The target is a protein from Arcanobacterium that contains the N-terminal domain of the ATP synthase F1 delta/epsilon subunit, and the sequence here may cover just one domain. The site is a face of strands bearing Val6, Leu39, Phe65, Thr67 and Val76, bordered by loops that carry Arg8, Asp26 and Glu78, among others.

Target sequence: MELQIVTRSGEVFKGAVEAVTVTAADGELGILPGHTPLLAALVPGMVKFSSAAGDEKTLRTSAGFVTVDSDTVTVVIESLEEN

The binder is a helical minibinder of 94 residues: SEEERRELGREILEELDEFFEILERKGKISEEAKEAFEKLREAFEEDEEAFFDELKEFIREHKKEFPLILIEMLSGGAFRRFRELFVEFLEMLR

Computed backbone of the complex, before any changes:
Amino acid sequence: MELQIVTRSGEVFKGAVEAVTVTAADGELGILPGHTPLLAALVPGMVKFSSAAGDEKTLRTSAGFVTVDSDTVTVVIESLEEN
Amino acid sequence: SEEERRELGREILEELDEFFEILERKGKISEEAKEAFEKLREAFEEDEEAFFDELKEFIREHKKEFPLILIEMLSGGAFRRFRELFVEFLEMLR
Repeated sequence: MELQIVTRSGEVFKGAVEAVTVTAADGELGILPGHTPLLAALVPGMVKFSSAAGDEKTLRTSAGFVTVDSDTVTVVIESLEEN
Repeated sequence: SEEERRELGREILEELDEFFEILERKGKISEEAKEAFEKLREAFEEDEEAFFDELKEFIREHKKEFPLILIEMLSGGAFRRFRELFVEFLEMLR
């Protein structure tokens, strides 16, 4: 599964991931390989993602969107927030 | 109400149309996506429920264009407004 995170200032991440968790308007949303096509609105919160090697990263983001299509997850947000 | 749903559909369509035109001028829109957007426009004129079904189909058929539209909205300053409209759209689907 491929994850791309894009902000107003450009792409801040692109790479293979095993799972993505985002904060959607109606709650936390987990995305795994094989997920059906999706468009959801994000609220300010965390985007968590992990590789098969077990590395987990967490980014704090502004509001935005997440899209899922053909095992490609695209997160579109205005900016990353400071931790 | 039916009037609120129609106004929401109009606002969503206006935002999409503006940024779709920008991407089309940049050569980033396929012929398939052009045809899909025309169907979306026609659905709005016929029936608001058909519009929302066509919008879902546009998103589901995935074209790389929808993420590009969202990214273009970041540049154009309409991103926050469209997000608010889209959240309202999702609430209507419940």

It meets the site mainly through its fourth and fifth helices. Each round alters the parent sequence, meaning the best design so far, and is compared with it. All structures and binding outcomes here are computed, and none has been tested by experiment.

What happens with L70H and L74V, both in the binder's fourth helix?

Result: The modelled interaction gets much weaker, and the parent stays. In the parent, Leu70 rests on the target's Phe65 and Val76, while Leu74 touches its Val76, Ile77 and Glu78. The variant cannot be placed reliably. A polar ring and a shorter side chain may both suit this greasy surface poorly.

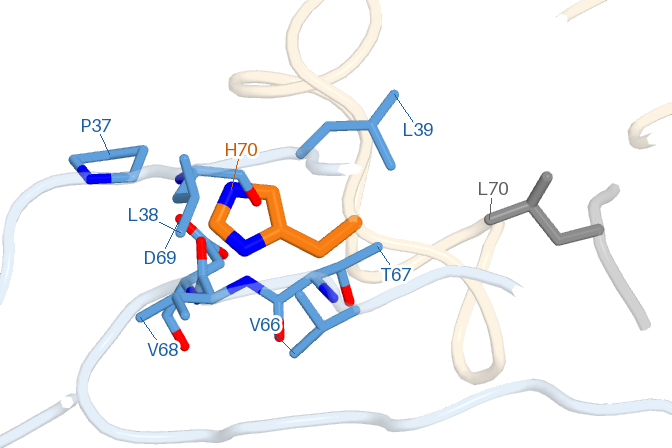
L70H overlaid on the parent's pose near target Leu39 and Thr67, with the old side chain gray, the new one orange and target residues blue. Only one of the repeated predictions is pictured each time, with dashes for its possible hydrogen bonds; the text follows the consensus of the predictions, so the two can differ.

How do E65D and P67T, in the same helix, affect the binder?

Result: It is predicted to bind far more tightly, and both changes enter the parent sequence. Binder Pro67 only grazes the target, whereas its replacement hydrogen-bonds to the target's own Thr67 and packs against target Thr74. Position 65 makes no lasting contact either way. The new bond and the removal of a helix-straining proline are plausible causes, though neither change is tested alone.

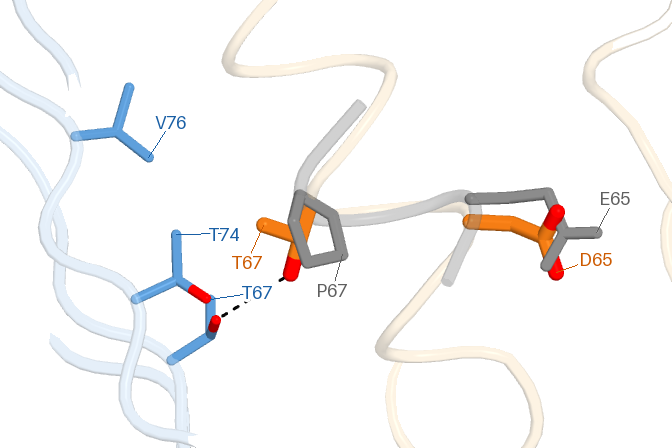
P67T and E65D, shown with target Thr67, Thr74 and Val76.

What follows from combining K63R, L74A and R80I?

Result: Predicted binding is much weaker, so the changes are dropped. Binder Arg63 keeps the lysine's contacts with target Pro37 and Asp69 but loses Leu38 and Thr67. Ala74 hardly reaches the surface that leucine covers around target Val6 and Val76. Ile80 still touches target Glu78 but has no charge for a salt bridge. Any of these losses could contribute.

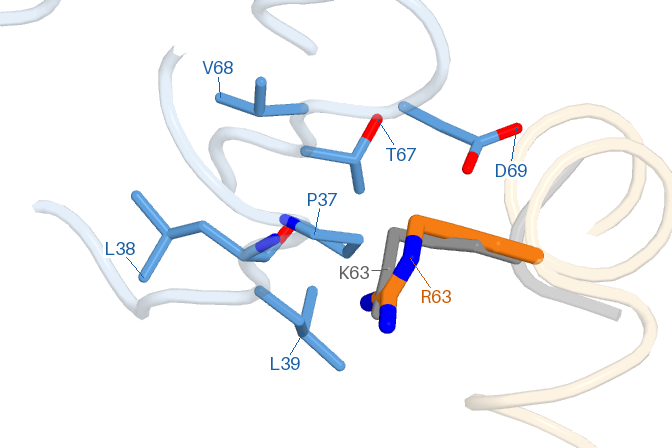
K63R beside target Pro37, Leu38, Thr67 and Asp69.

What does F79V do in the fifth helix?

Result: The modelled interaction gets weaker, and the parent is kept. The binder's Phe79 spans target Gly64, Phe65, Val76, Ile77 and Glu78, while valine reaches only Phe65. Binder Arg83 also loses its hydrogen bond to the target's Gly64 backbone. Valine is hydrophobic too, so the shortfall is probably one of size and shape.

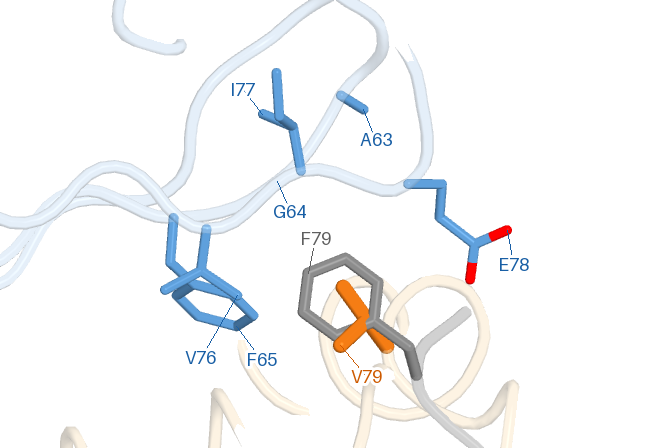
F79V with target Gly64, Phe65 and Val76 to Glu78.

How does the pair I59V and F79T fare?

Result: This variant is predicted to bind much more weakly and is set aside. It has no dependable pose. Valine shortens a third-helix side chain that leans on target Leu39, and threonine puts a small polar group where the ring covers target Phe65 and Val76. Trouble at position 79 would fit the previous round, but I59V may add to it.

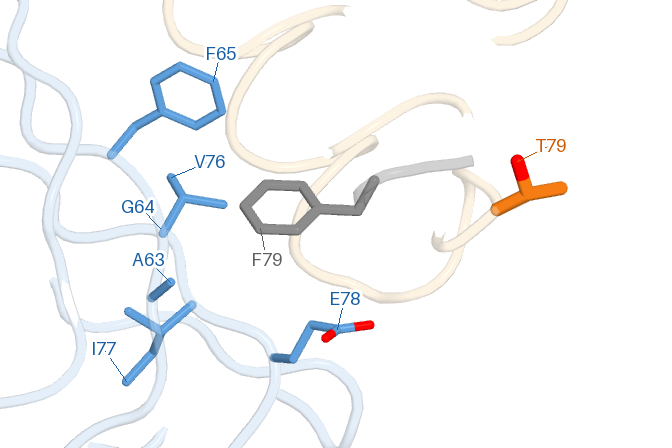
F79T overlaid on the parent's pose, by target Phe65 and Val76.

What comes of L74S alone?

Result: The modelled interaction weakens sharply, leaving the parent in place. The binder's Leu74 lies against target Val6, Thr7, Val76 and Glu78, and with serine no convincing pose emerges. This single change suggests that the spot needs a sizeable nonpolar side chain, which also fits the rounds containing valine and alanine there.

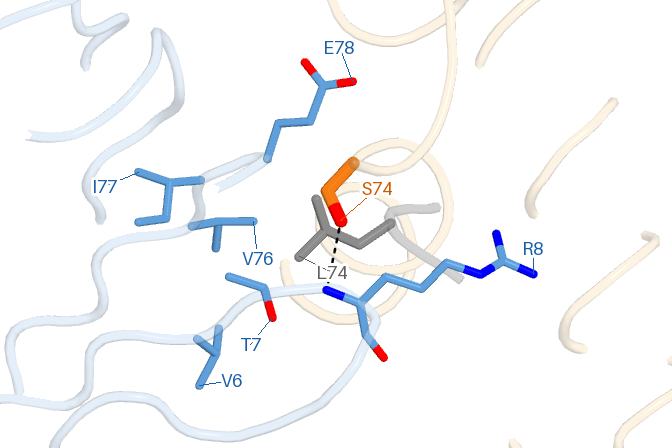
L74S amid target Val6, Thr7, Val76 and Glu78.

Does F86Y, in the fifth helix, make a difference?

Result: Predicted binding is about the same, and the parent is retained. The binder's Tyr86 sits against target Leu39 and Phe65 just as phenylalanine does. The added hydroxyl seems to be accommodated without offering any benefit.

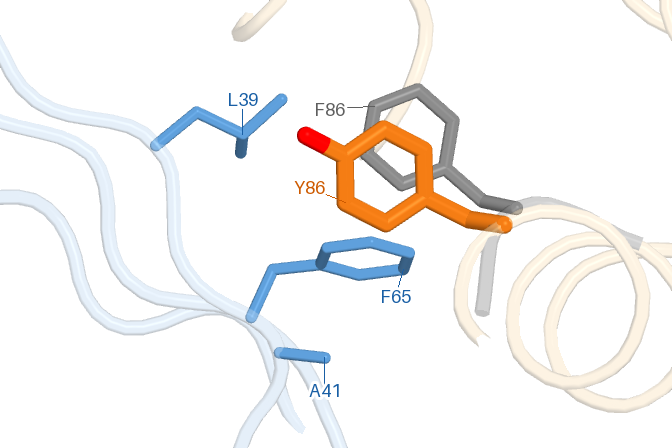
F86Y next to target Leu39, Ala41 and Phe65.

What is the effect of T67L, L70I and F82Y together?

Result: The binder is predicted to bind far more weakly, and none is adopted. No trustworthy pose is found. Leucine at binder position 67 cannot make the side-chain hydrogen bond to target Thr67, while the other changes reshape two residues resting on target Phe65. Their separate effects cannot be told apart.

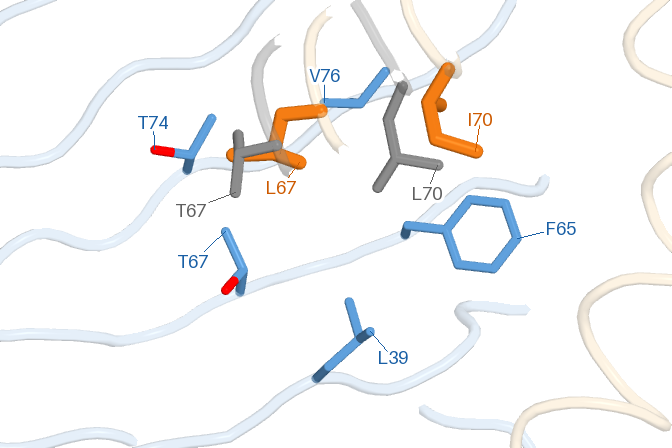
T67L and L70I with target Phe65, Thr67, Thr74 and Val76.

Where do K64Y, F66V and I71N, all in the fourth helix, lead?

Result: The modelled interaction gets much weaker, so the parent stands. The binder adopts a different pose. Tyr64, replacing a lysine that only brushes target Asp69, meets target Arg8 and hydrogen-bonds to Glu78. Binder Val66 loses the phenylalanine's contact with target Leu39, and Asn71 lies on target Phe65 instead of Val6 and Val76. A new hydrogen bond need not mean a better interface overall.

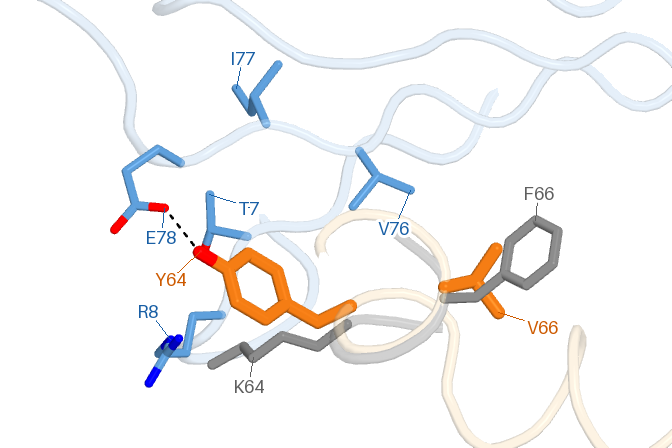
K64Y and F66V, with the parent overlaid on the variant's pose, near target Arg8 and Glu78.

How does the binder respond to F66E, L74E and R83K?

Result: Predicted binding weakens greatly, and the variant is discarded. Its placement is uncertain. The glutamates put charge where the parent has nonpolar contacts with target Leu39, Val6 and Val76. Lysine keeps the charge of binder Arg83 but lacks its branched tip, and may not reproduce its hydrogen bonds to the target backbone at Leu42 and Gly64.

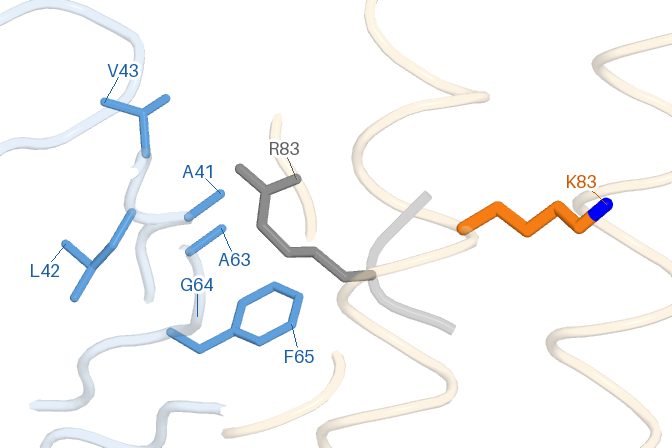
R83K by target Leu42, Ala63, Gly64 and Phe65.

What about K64L with F86N?

Result: The pair makes the modelled interaction much weaker and is not kept. No reliable pose remains. Since binder Lys64 scarcely meets the target, the likelier cause is a small polar asparagine replacing the ring against target Leu39 and Phe65, although that change is not isolated.

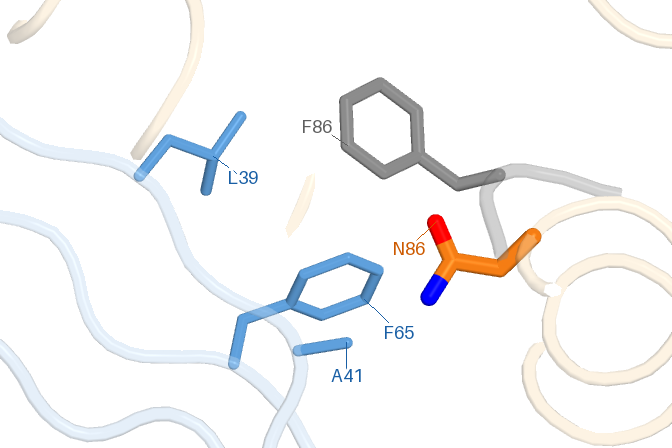
F86N overlaid on the parent's pose, near target Leu39 and Phe65.

What do T67S and F86M bring?

Result: The variant is predicted to bind more weakly, and the parent continues. Binder Ser67 preserves the hydrogen bond to target Thr67 but, lacking threonine's methyl group, loses contact with target Thr74. Binder Met86 touches target Phe65 but not Leu39. This round alone cannot say which loss matters.

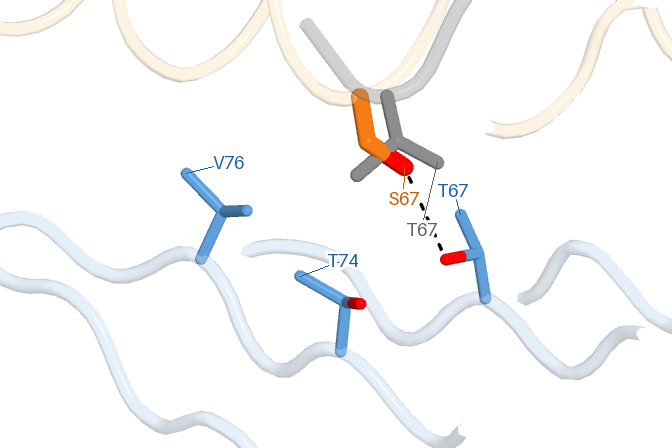
T67S facing target Thr67, Thr74 and Val76.

How does K63T play out in the fourth helix?

Result: The modelled interaction gets stronger, and K63T joins the parent sequence. The binder's lysine touches target Pro37, Leu38, Thr67 and Asp69, whereas threonine touches only Asp69. The contacts do not explain the gain. One possibility is that a long, flexible, charged side chain is costly to confine here.

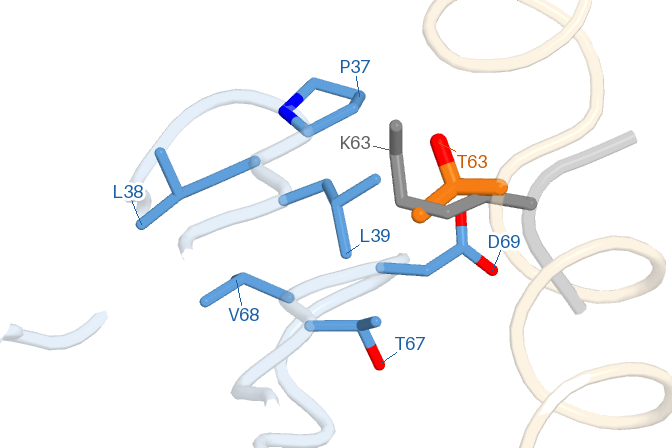
K63T alongside target Pro37, Leu38, Thr67 and Asp69.

What happens when F82L is made in the fifth helix?

Result: Predicted binding is weaker, so phenylalanine stays. Both side chains touch target Phe65, but with leucine the neighbouring binder Arg83 loses its hydrogen bond to the target's Gly64 backbone. The aromatic ring may fit Phe65 better and help seat this helix.

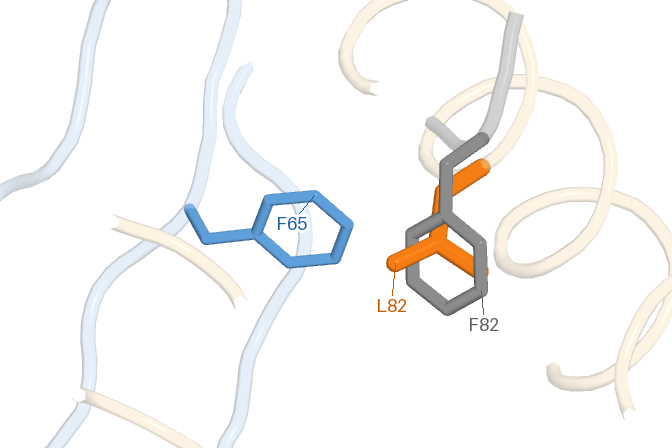
F82L and target Phe65.

What is the outcome of K64E, L74E and F86M?

Result: The binder is predicted to bind much more weakly, and the parent is unchanged. The variant has no credible pose. Binder Glu74 would bring a negative charge onto target Val6 and Val76, close to the like-charged Glu78. Given the serine result it is the main suspect, though changes at binder positions 64 and 86 accompany it.

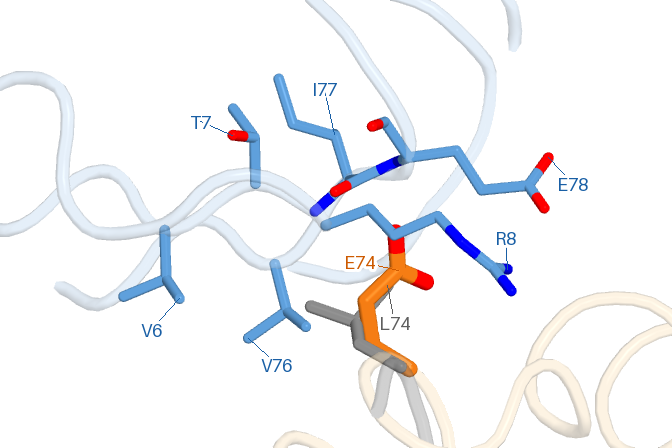
L74E overlaid on the parent's pose, among target Val6, Val76 and Glu78.

How do R60K, I71K and F86M work together?

Result: The modelled interaction gets stronger, and all three are carried forward. Binder Lys71 trades the isoleucine's packing on target Val6 and Val76 for a hydrogen bond to target Gln4, and binder Leu70 regains a contact with Val76. Position 60, in the third helix, still only skims target Pro37, and Met86 again touches Phe65 without Leu39. Lysine's reach to a polar partner may help, but no change can be credited alone. Methionine is evidently acceptable in this setting, which tentatively points to serine as the problem in the earlier T67S pair.

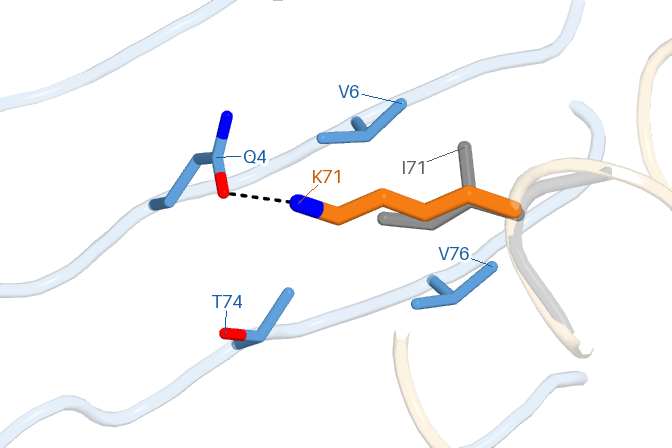
I71K with target Gln4, Val6, Thr74 and Val76.

What does S75L do in the fourth helix?

Result: The modelled interaction is essentially unchanged, and the parent keeps its serine. Either side chain makes only glancing contact with target Arg8, so the extra hydrophobic bulk probably finds little to pack against.

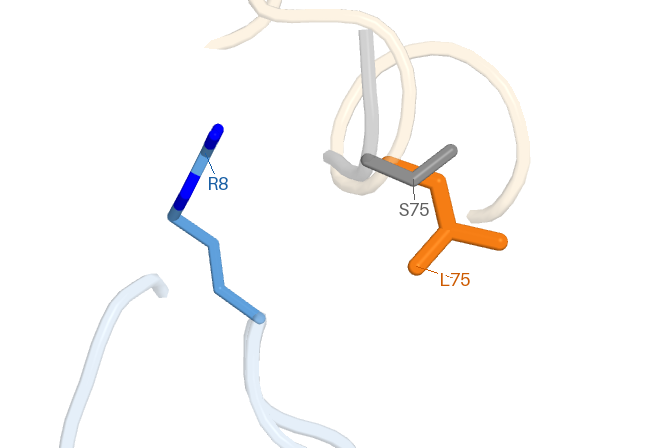
S75L near target Arg8.

What follows from A36G, F82L and R83Q?

Result: Predicted binding becomes much weaker, and the changes are left out. Binder Gln83 keeps the hydrogen bond to the target's Leu42 backbone but not to Gly64. Binder Leu82 still touches target Phe65, while binder Arg94 loses its salt bridge to target Asp26. Position 36 has no steady target contact, though glycine could loosen the second helix. F82L is unfavorable alone, and the others may deepen the loss.

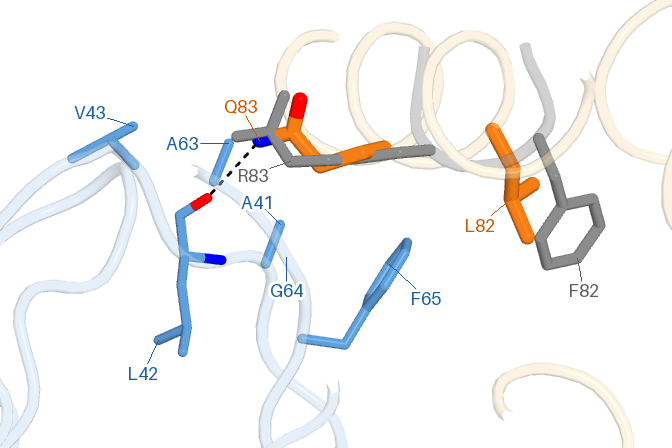
R83Q and F82L with target Leu42, Gly64 and Phe65.

The best design overall carries R60K, K63T, E65D, P67T, I71K and F86M. It is predicted to bind far more tightly than the starting design, with a confidently modelled interface.

Its sequence is: SEEERRELGREILEELDEFFEILERKGKISEEAKEAFEKLREAFEEDEEAFFDELKEFIKEHTKDFTLILKEMLSGGAFRRFRELMVEFLEMLR

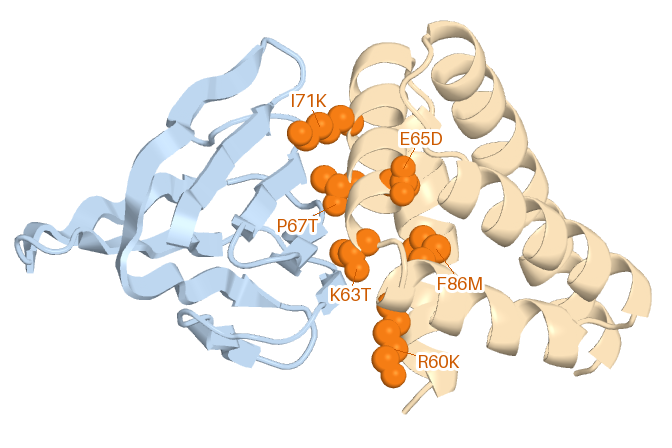
The whole final complex, with the target pale blue, the binder pale orange and side chains that differ from the start as orange spheres.

For this target, the predictions favor full-sized hydrophobic side chains over its Val6, Phe65 and Val76. The clearest evidence supports leucine at binder position 74 and phenylalanine at 79 and 82. Binder Leu70 adds to that patch, while Ile59 and Phe66 cover target Leu39, though these are only varied in combination. Binder position 86 accepts phenylalanine, tyrosine or, in the best design, methionine.

Around this core, the predictions favor polar groups with partners in reach. Binder Thr67 bonds to target Thr67, Lys71 to Gln4, and Arg83 to the backbone of Leu42 and Gly64, while binder Arg80 and Arg94 pair with target Glu78 and Asp26. At binder position 63, threonine is preferred to lysine. The models argue against shrinking the core side chains or putting polar or charged groups in their place, and they show no reward for leucine at the peripheral position 75.